# Design review: a minibinder for ferrous iron transport protein A

The starting design is a 67-residue, four-helix minibinder that lies along a strand of its target, ferrous iron transport protein A from Syntrophorhabdus aromaticivorans. All structures and binding effects described here are predicted rather than measured.

Target sequence: MKRVLSEEVDQGESKVLPLSAVRSGSEVTLVSIEGGRGVRLKLVGMGLGAGMRITVLNARGSGPCVVIAGNRRLALGRGMAKKILVREETGS

Starting design: MSIEEAKRFWEDYPLSEEQLLRLYRIYARRQGRKVSSNLKPSDLTVEDIIESINYFKPEELREVLNQ

This is the structural model for those sequences.
Amino acid sequence: MKRVLSEEVDQGESKVLPLSAVRSGSEVTLVSIEGGRGVRLKLVGMGLGAGMRITVLNARGSGPCVVIAGNRRLALGRGMAKKILVREETGS
Amino acid sequence: MSIEEAKRFWEDYPLSEEQLLRLYRIYARRQGRKVSSNLKPSDLTVEDIIESINYFKPEELREVLNQ
């Protein structure tokens, strides 16, 4: 509930946020990657393309972000996780 | 390799589950533990993954990614 952004406008569809801000255990859908071309291609090759469903095992804190995409575990650095924009699934 | 170079490496090159398994195998051996040849990436807990990653210096992470 303590969202600084869009708290008064967040009442319809799921919101977009950096992967690094997602709560552990959440399921999200990848929206976009704000990294360079090489990073984007590498991530797509690992199953992190737009529209892919991602389960976040660990995203907050100071260590690497650990996720599951395409039934595979991946580790992402904090800087990269901040550049991966995802949509949180709200259930309804 | 400098700390800044290591940070850039992470931004440019995520770790696949095969690379995570490779890191874990080295980490576990260094801790004196036997690692089954049947170990799969899905057998690794989040804690196993984070501990194994944090164990290595940035240049060692680069070496694993070149395998």
């Amino acid at each position: 509930m303590k969202r600084v952004l869009s708290e008064e406008v967040d009442q319809g569809e799921s919101k977009v946020l950096p992967l690094s801000a997602v709560r552990s255990g959440s399921e999200v859908t990848l929206v976009s990657i704000e990294g360079g071309r090489g990073v984007r291609l590498k991530l797509v090759g690992m199953g992190l393309g737009a529209g892919m469903r991602i389960t976040v095992l660990n995203a907050r804190g100071s260590g690497p972000c650990v996720v599951i995409a395409g039934n595979r575990r991946l580790a992402l650095g904090r800087g990269m996780a901040k550049k991966i924009l995802v949509r949180e699934e709200t259930g309804s | 390799m400098s700390i800044e170079e290591a940070k850039r490496f992470w931004e440019d090159y995520p770790l696949s589950e095969e690379q995570l398994l490779r890191l874990y195998r080295i980490y576990a051996r260094r801790q004196g533990r036997k690692v089954s040849s049947n170990l799969k990436p899905s057998d690794l807990t989040v804690e196993d993954i984070i501990e194994s990653i944090n164990y290595f210096k940035p240049e060692e992470l680069r070496e694993v990614l070149n395998q």

Binder L15 and E17 form backbone hydrogen bonds with target strand residues A75 and R73, while binder E17 and E18 make salt bridges to target R72. Binder W10 and L20 cover this strand, and P14 nestles against target K42, L43, M46 and M80. From the third helix, binder V46, I49, I50 and I53 meet the target surface formed by L57, N58, P64 and V66.

Each round mutates the template, meaning the best design so far.

## Round 1: L44->V, R62->M

With L44->V and R62->M, the design ranks better and becomes the template. In a binder loop, L44 only grazes target R73, whereas V44 hydrogen-bonds to it through its backbone. Binder P41 and E17 also gain bonds to R73, although the third helix loses some packing. Position 62, in the fourth helix, makes no lasting contact, so valine is the likelier contributor, but it is not tested alone.

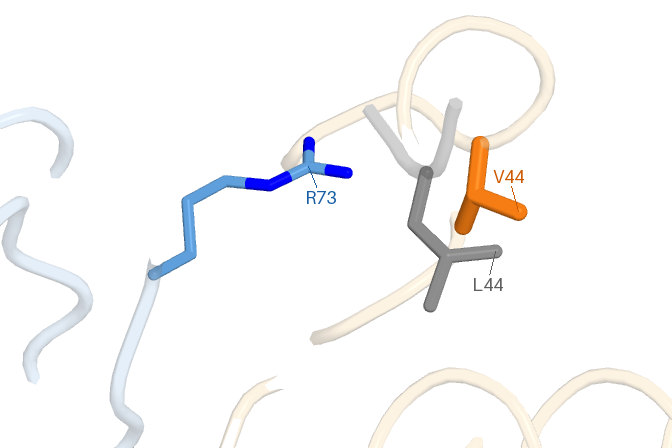
L44->V beside target R73, with the old side chain gray, the new one orange and the target blue. In every panel, a dashed line is a polar contact in that particular model; a bond that most other predictions lack is treated as absent in the text.

## Round 2: D12->N, S16->T

D12->N and S16->T rank far worse. In the template, first-helix D12 brushes target M80, and loop residue S16 skims target M46, R73 and L74. The variant cannot be placed reliably, and such light contacts do not explain the drop.

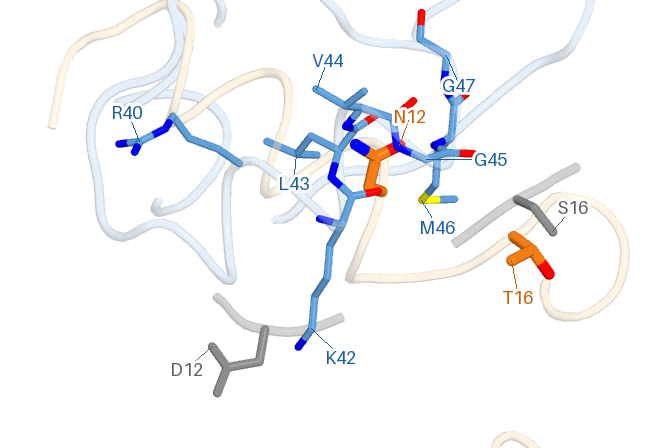
D12->N and S16->T laid onto the template's pose, near target K42, L43 and M46.

## Round 3: L15->I, I50->R

Predicted binding is far weaker with L15->I and I50->R, and no dependable complex emerges. Branching close to the backbone may disturb the pairing of binder residue 15 with target A75. A long, charged arginine may also fit poorly where I50 rests against target N58 and P64.

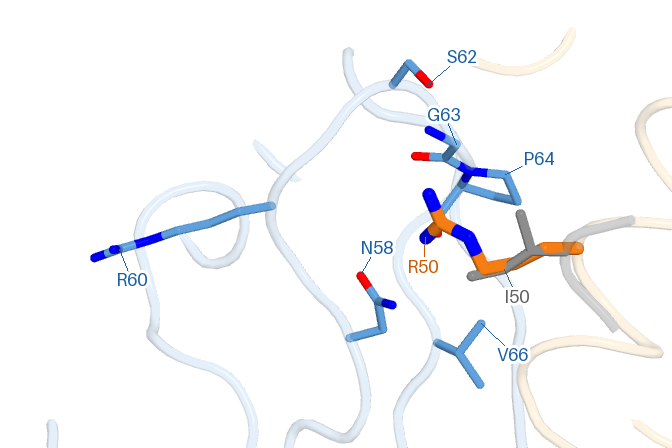
I50->R near target N58, R60 and P64.

## Round 4: D12->V, P41->A, N54->F

Together, D12->V, P41->A and N54->F rank far worse, leaving the binding mode uncertain. In the template, P41 bonds to target R73 through its backbone, while D12 and N54 only graze target M80 and P64. A looser loop or added hydrophobic surface could be responsible.

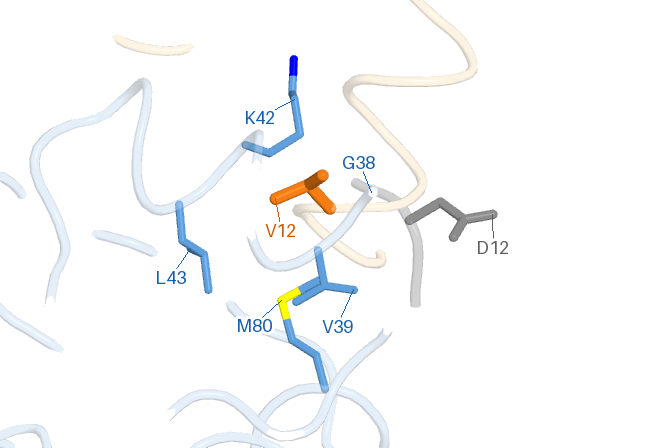
D12->V near target V39, K42, L43 and M80.

## Round 5: E11->D, Y13->T, K34->P, S42->E

E11->D, Y13->T, K34->P and S42->E give stronger predicted binding, and all four enter the template. In the first helix, E11 merely brushes target G79 and M80, but D11 forms a backbone hydrogen bond with M80. Among the loop positions, 13 and 42 remain marginal contacts and 34 stays off the interface. The new bond may explain the gain, though no mutation is isolated. In this template, binder D12 also pairs with target K83.

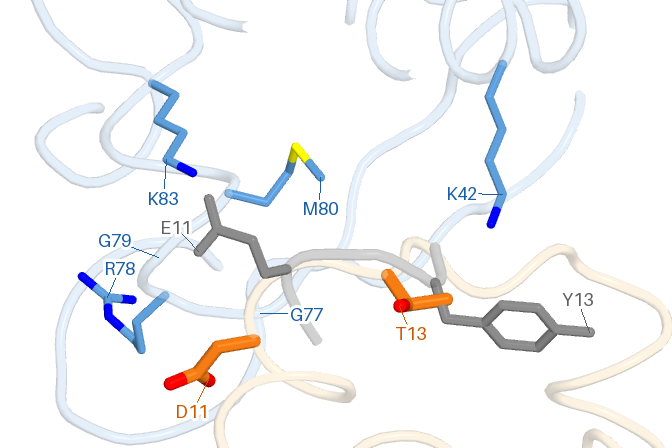
E11->D and Y13->T near target K42, G79, M80 and K83.

## Round 6: P14->I, E17->D

The variant carrying P14->I and E17->D ranks worse. Isoleucine stays on the target's hydrophobic patch, exchanging contact with K42 for L76. The shorter aspartate keeps the backbone pairing with target R73 but loses the salt bridge, and binder L20 leaves target L74. New backbone bonds to target G77 and G79 apparently do not compensate.

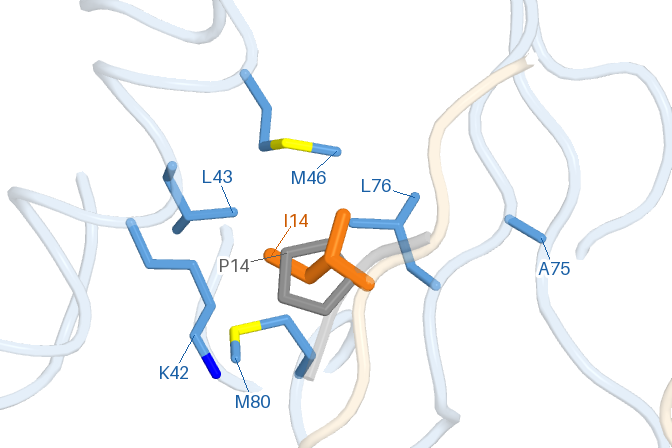
P14->I among target L43, M46, L76 and M80.

## Round 7: D11->E, P41->V

D11->E with P41->V weakens predicted binding. Binder residue 11 loses its backbone bond to target M80, and V41 leans against target R73 where proline hydrogen-bonds to it. R73 also loses its salt bridge with binder E17, its bond with V44 and its packing with I49, despite a new E17 hydrogen bond. Proline may help hold the loop in shape around this arginine.

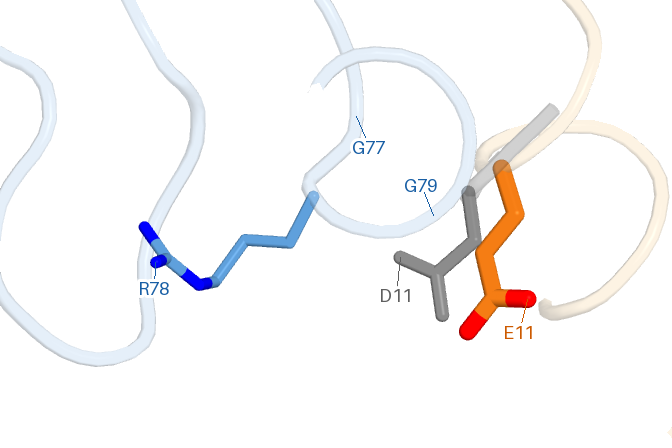
D11->E beside target G77, R78 and G79.

## Round 8: L15->M, E17->R, I50->V, N54->H

Combining L15->M, E17->R, I50->V and N54->H ranks far worse and yields no trustworthy placement. The mutations alter both strand-pairing residues and the third-helix face near target P64. Replacing a salt-bridging glutamate with arginine could repel target R73, but the causes cannot be separated.

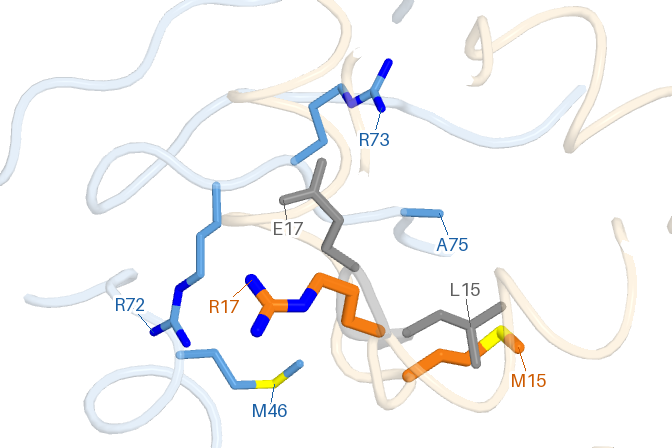
L15->M and E17->R laid onto the template's pose, near target M46, R72, R73 and A75.

## Round 9: D11->P, D12->I, E42->I

Predicted binding is much weaker after D11->P, D12->I and E42->I, with the complex unresolved. Proline lacks an amide hydrogen and may distort the backbone that bonds to target M80. The isoleucines remove the acid paired with target K83 and another near target R73, plausibly a poor trade on a basic surface.

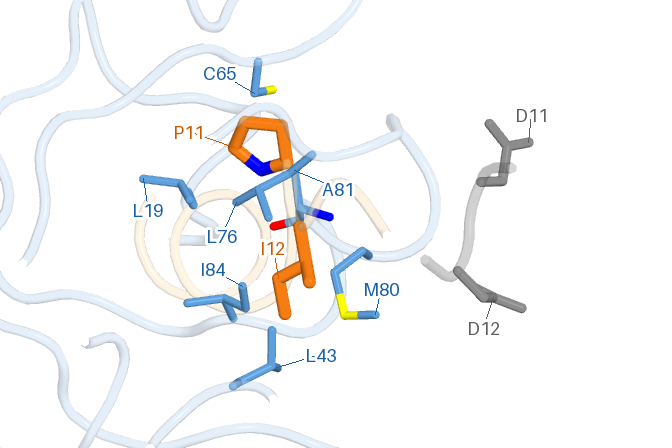
D12->I and D11->P superimposed on the template's pose, near target L43, L76 and M80.

## Round 10: E17->Q, L20->I, P41->G

E17->Q, L20->I and P41->G rank far worse. Neutral Q17 keeps its backbone pairing with target R73 but gives up the salt bridge and packing, and binder I49 also loses R73. I20 still covers target L74 and A75, and G41 still bonds to R73. These changes only partly explain so large a drop; glycine's flexibility may add to it.

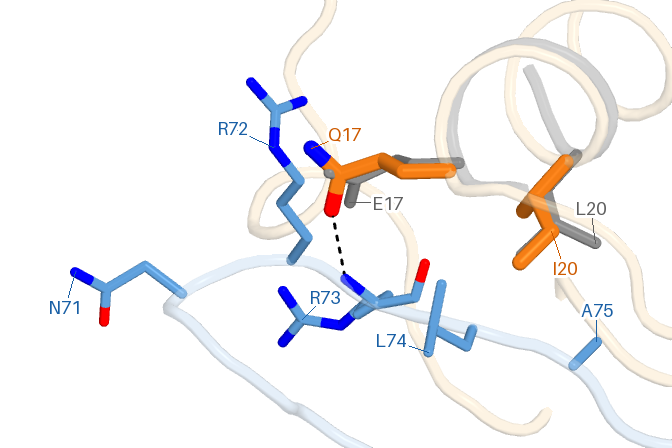
E17->Q and L20->I along target R72, R73, L74 and A75.

## Round 11: P14->L, V44->D, I50->N

With P14->L, V44->D and I50->N, predicted binding is far weaker and the binder's position is unclear. Leucine removes the ring constraint at the patch around target L43, aspartate adds charge to the loop holding target R73, and asparagine makes the contact with target P64 polar. Any of these could be costly.

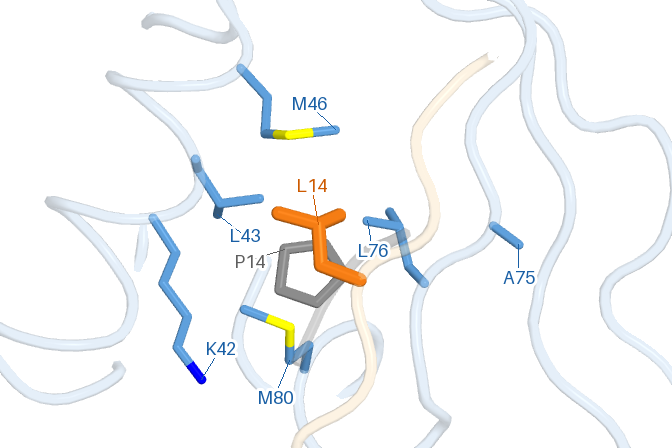
P14->L among target K42, L43, M46 and M80.

## Round 12: D12->W, L15->W

The pair D12->W and L15->W ranks far worse, without a credible docked structure. Tryptophan cannot reproduce the salt bridge from binder D12 to target K83, and its bulk at position 15 may obstruct pairing with target A75.

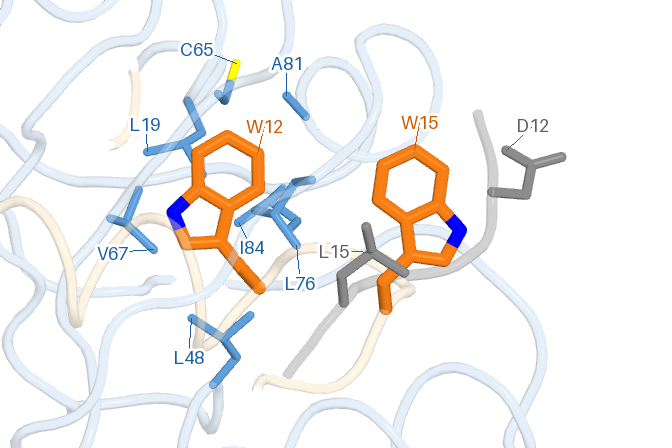
D12->W and L15->W laid onto the template's pose, near target C65, V67 and L76.

## Round 13: D12->N, E17->D, L20->Y, I53->M

D12->N, E17->D, L20->Y and I53->M greatly weaken predicted binding. They alter the acids paired with target K83 and R73, enlarge the side chain over target L74 and A75, and put a more flexible one by target P64. Without a reliable complex, lost charge pairing and crowding remain guesses.

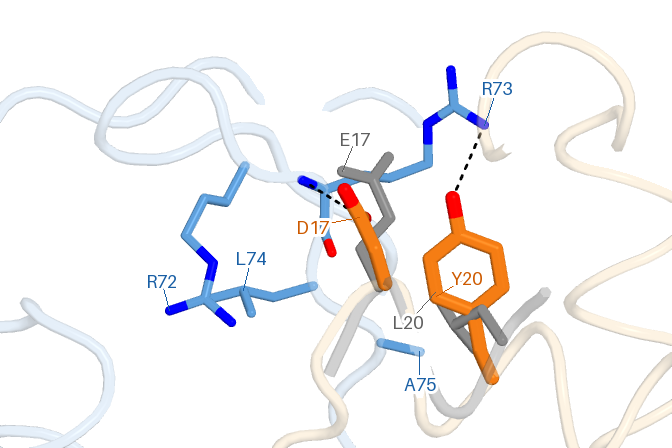
L20->Y and E17->D beside target R72, R73, L74 and A75.

## Round 14: D12->F, P14->Q

The design ranks far worse with D12->F and P14->Q, and finds no convincing pose. Phenylalanine removes the charge facing target K83, while polar, flexible glutamine probably suits target L43, M46 and M80 less well than proline does.

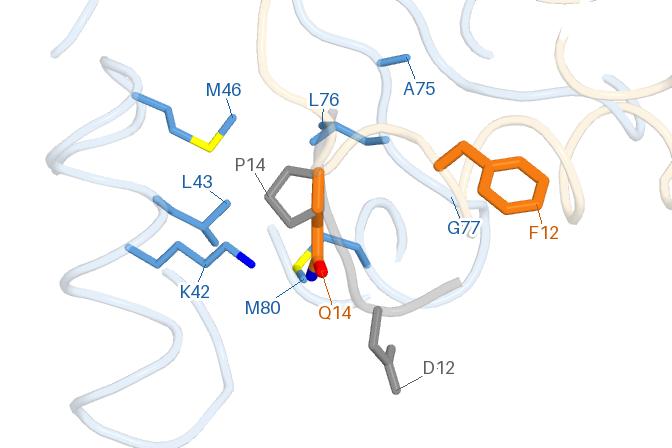
P14->Q and D12->F overlaid on the template's pose, near target K42, L43, M46 and M80.

## Round 15: D12->N, I53->V

Far weaker predicted binding follows D12->N and I53->V. Asparagine neutralizes the partner of target K83, and valine shortens the side chain resting on target P64. The modelled complex is too uncertain to show which small change matters.

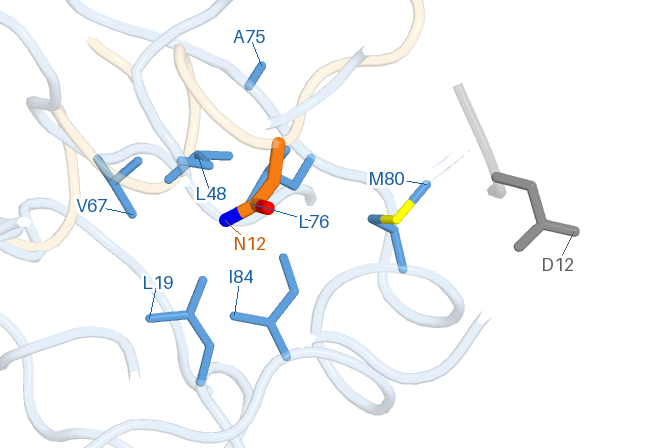
D12->N laid onto the template's pose, near target A75, L76 and M80.

## Round 16: D11->E, S16->T, V44->L

D11->E, S16->T and V44->L rank worse. E11 keeps the backbone bond to target M80 this time, and T16 makes the same light contacts as serine. L44 loses the bond to target R73, echoing round 1 and suggesting that valine suits this loop. Packing also rearranges elsewhere, with binder P14 leaving target K42 and binder L20 leaving target L74.

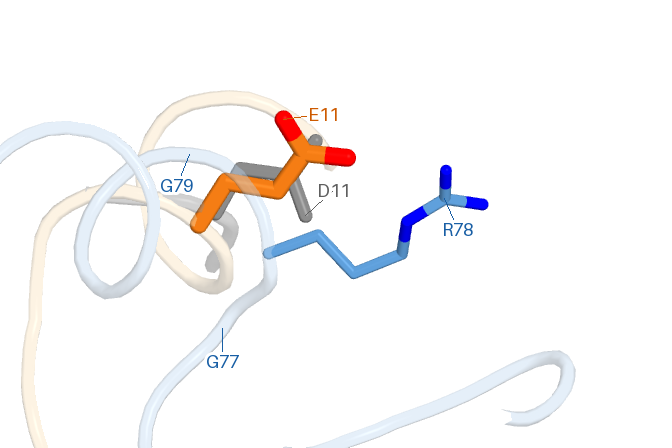
D11->E near target G77, R78 and G79.

## Round 17: D11->L, P14->M

Predicted binding is weaker with D11->L and P14->M. L11 forms backbone bonds with target G79 as well as M80, and binder T13 gains one with target G77. However, M14 trades target M80 for L76, and binder I50 loses target P64. As in round 6, extra backbone bonds do not appear to offset altered packing.

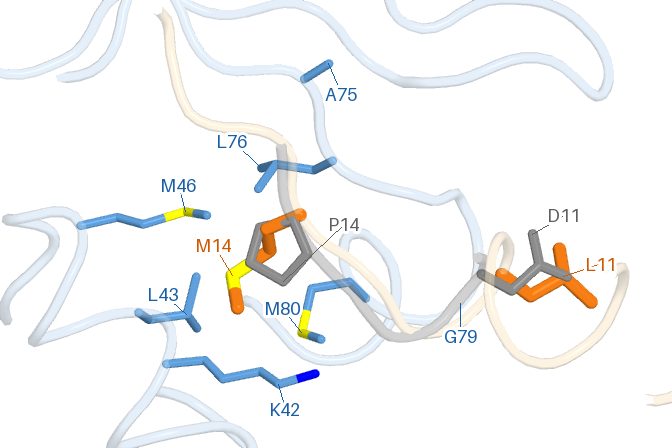
P14->M and D11->L near target L43, M46, L76, G79 and M80.

## Round 18: E17->T, L20->I, I50->A

The combination E17->T, L20->I and I50->A ranks far worse and cannot be positioned with confidence. Threonine cannot form the salt bridge to target R73, isoleucine reshapes the second helix's contact with the strand, and alanine offers little surface to target N58 and P64. These costs may add up.

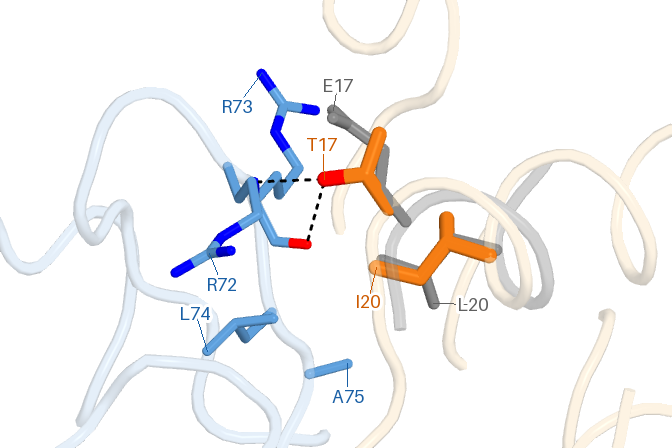
L20->I and E17->T along target R72, R73, L74 and A75.

## Round 19: D12->N, E17->V, V46->E

With D12->N, E17->V and V46->E, the design ranks far better and becomes the template. The pose shifts. Where binder V46 rests on target L57 and V66, E46 makes a backbone bond with target S62, lies against G63 and R78, and hydrogen-bonds to the backbone of R78. Binder N12 exchanges the K83 salt bridge for contact with target V39, and V17 keeps backbone pairing and packing with target R73 without a charge.

Binder T13 gains a hydrogen bond to target K42, while P41 and V44 release their bonds to target R73. The new E46 contacts plausibly support the shift, but no mutation is isolated. D12->N also appears in three much poorer variants, so its effect cannot be judged apart from its partners.

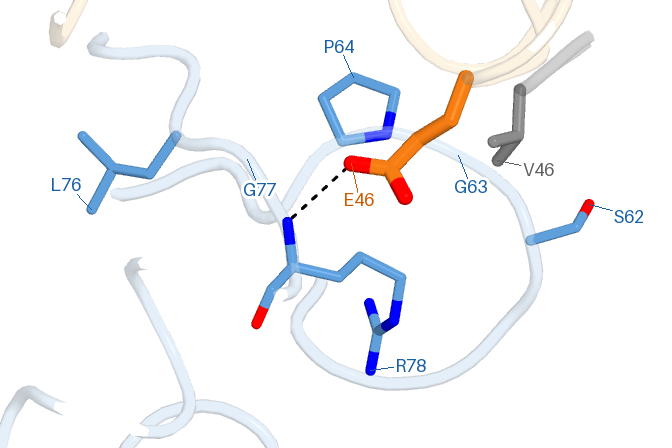
V46->E near target S62, G63, P64 and R78, with the old binder laid onto the new pose.

## The resulting design

The round 19 design is the best overall, ranking far better than the start with a confidently predicted interface. It carries E11->D, D12->N, Y13->T, E17->V, K34->P, S42->E, L44->V, V46->E and R62->M.

Final sequence: MSIEEAKRFWDNTPLSVEQLLRLYRIYARRQGRPVSSNLKPEDVTEEDIIESINYFKPEELMEVLNQ

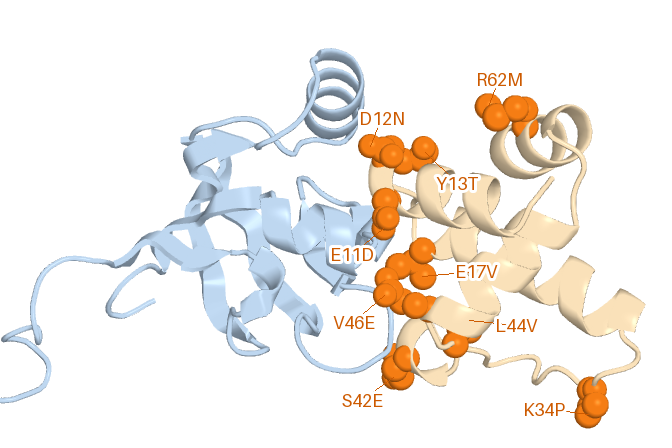
The final complex, with the target pale blue, the binder pale orange and side chains that differ from the start as orange spheres.

## What this target wants

The predictions favor backbone pairing from binder positions 15 and 17 to target A75 and R73, surrounded by hydrophobic packing. Binder W10 covers target P64 and A75 to G77, P14 fills the patch around target L43, M46 and M80, and L20 rests on target A75. Binder P41 and I49 add nonpolar contacts with target V66 and P64.

Around this core, the predictions favor polar N12, T13 and E46 together with V17, a set best kept together. Despite the target's basic surface, salt bridges to R73 and K83 are dispensable in the final pose.

The predictions argue against replacing binder P14, L15, L20, P41, I50 or I53. Every variant that does so ranks lower, although each also carries other mutations. Extra backbone hydrogen bonds look like a poor bargain when they come with disturbed packing around P14.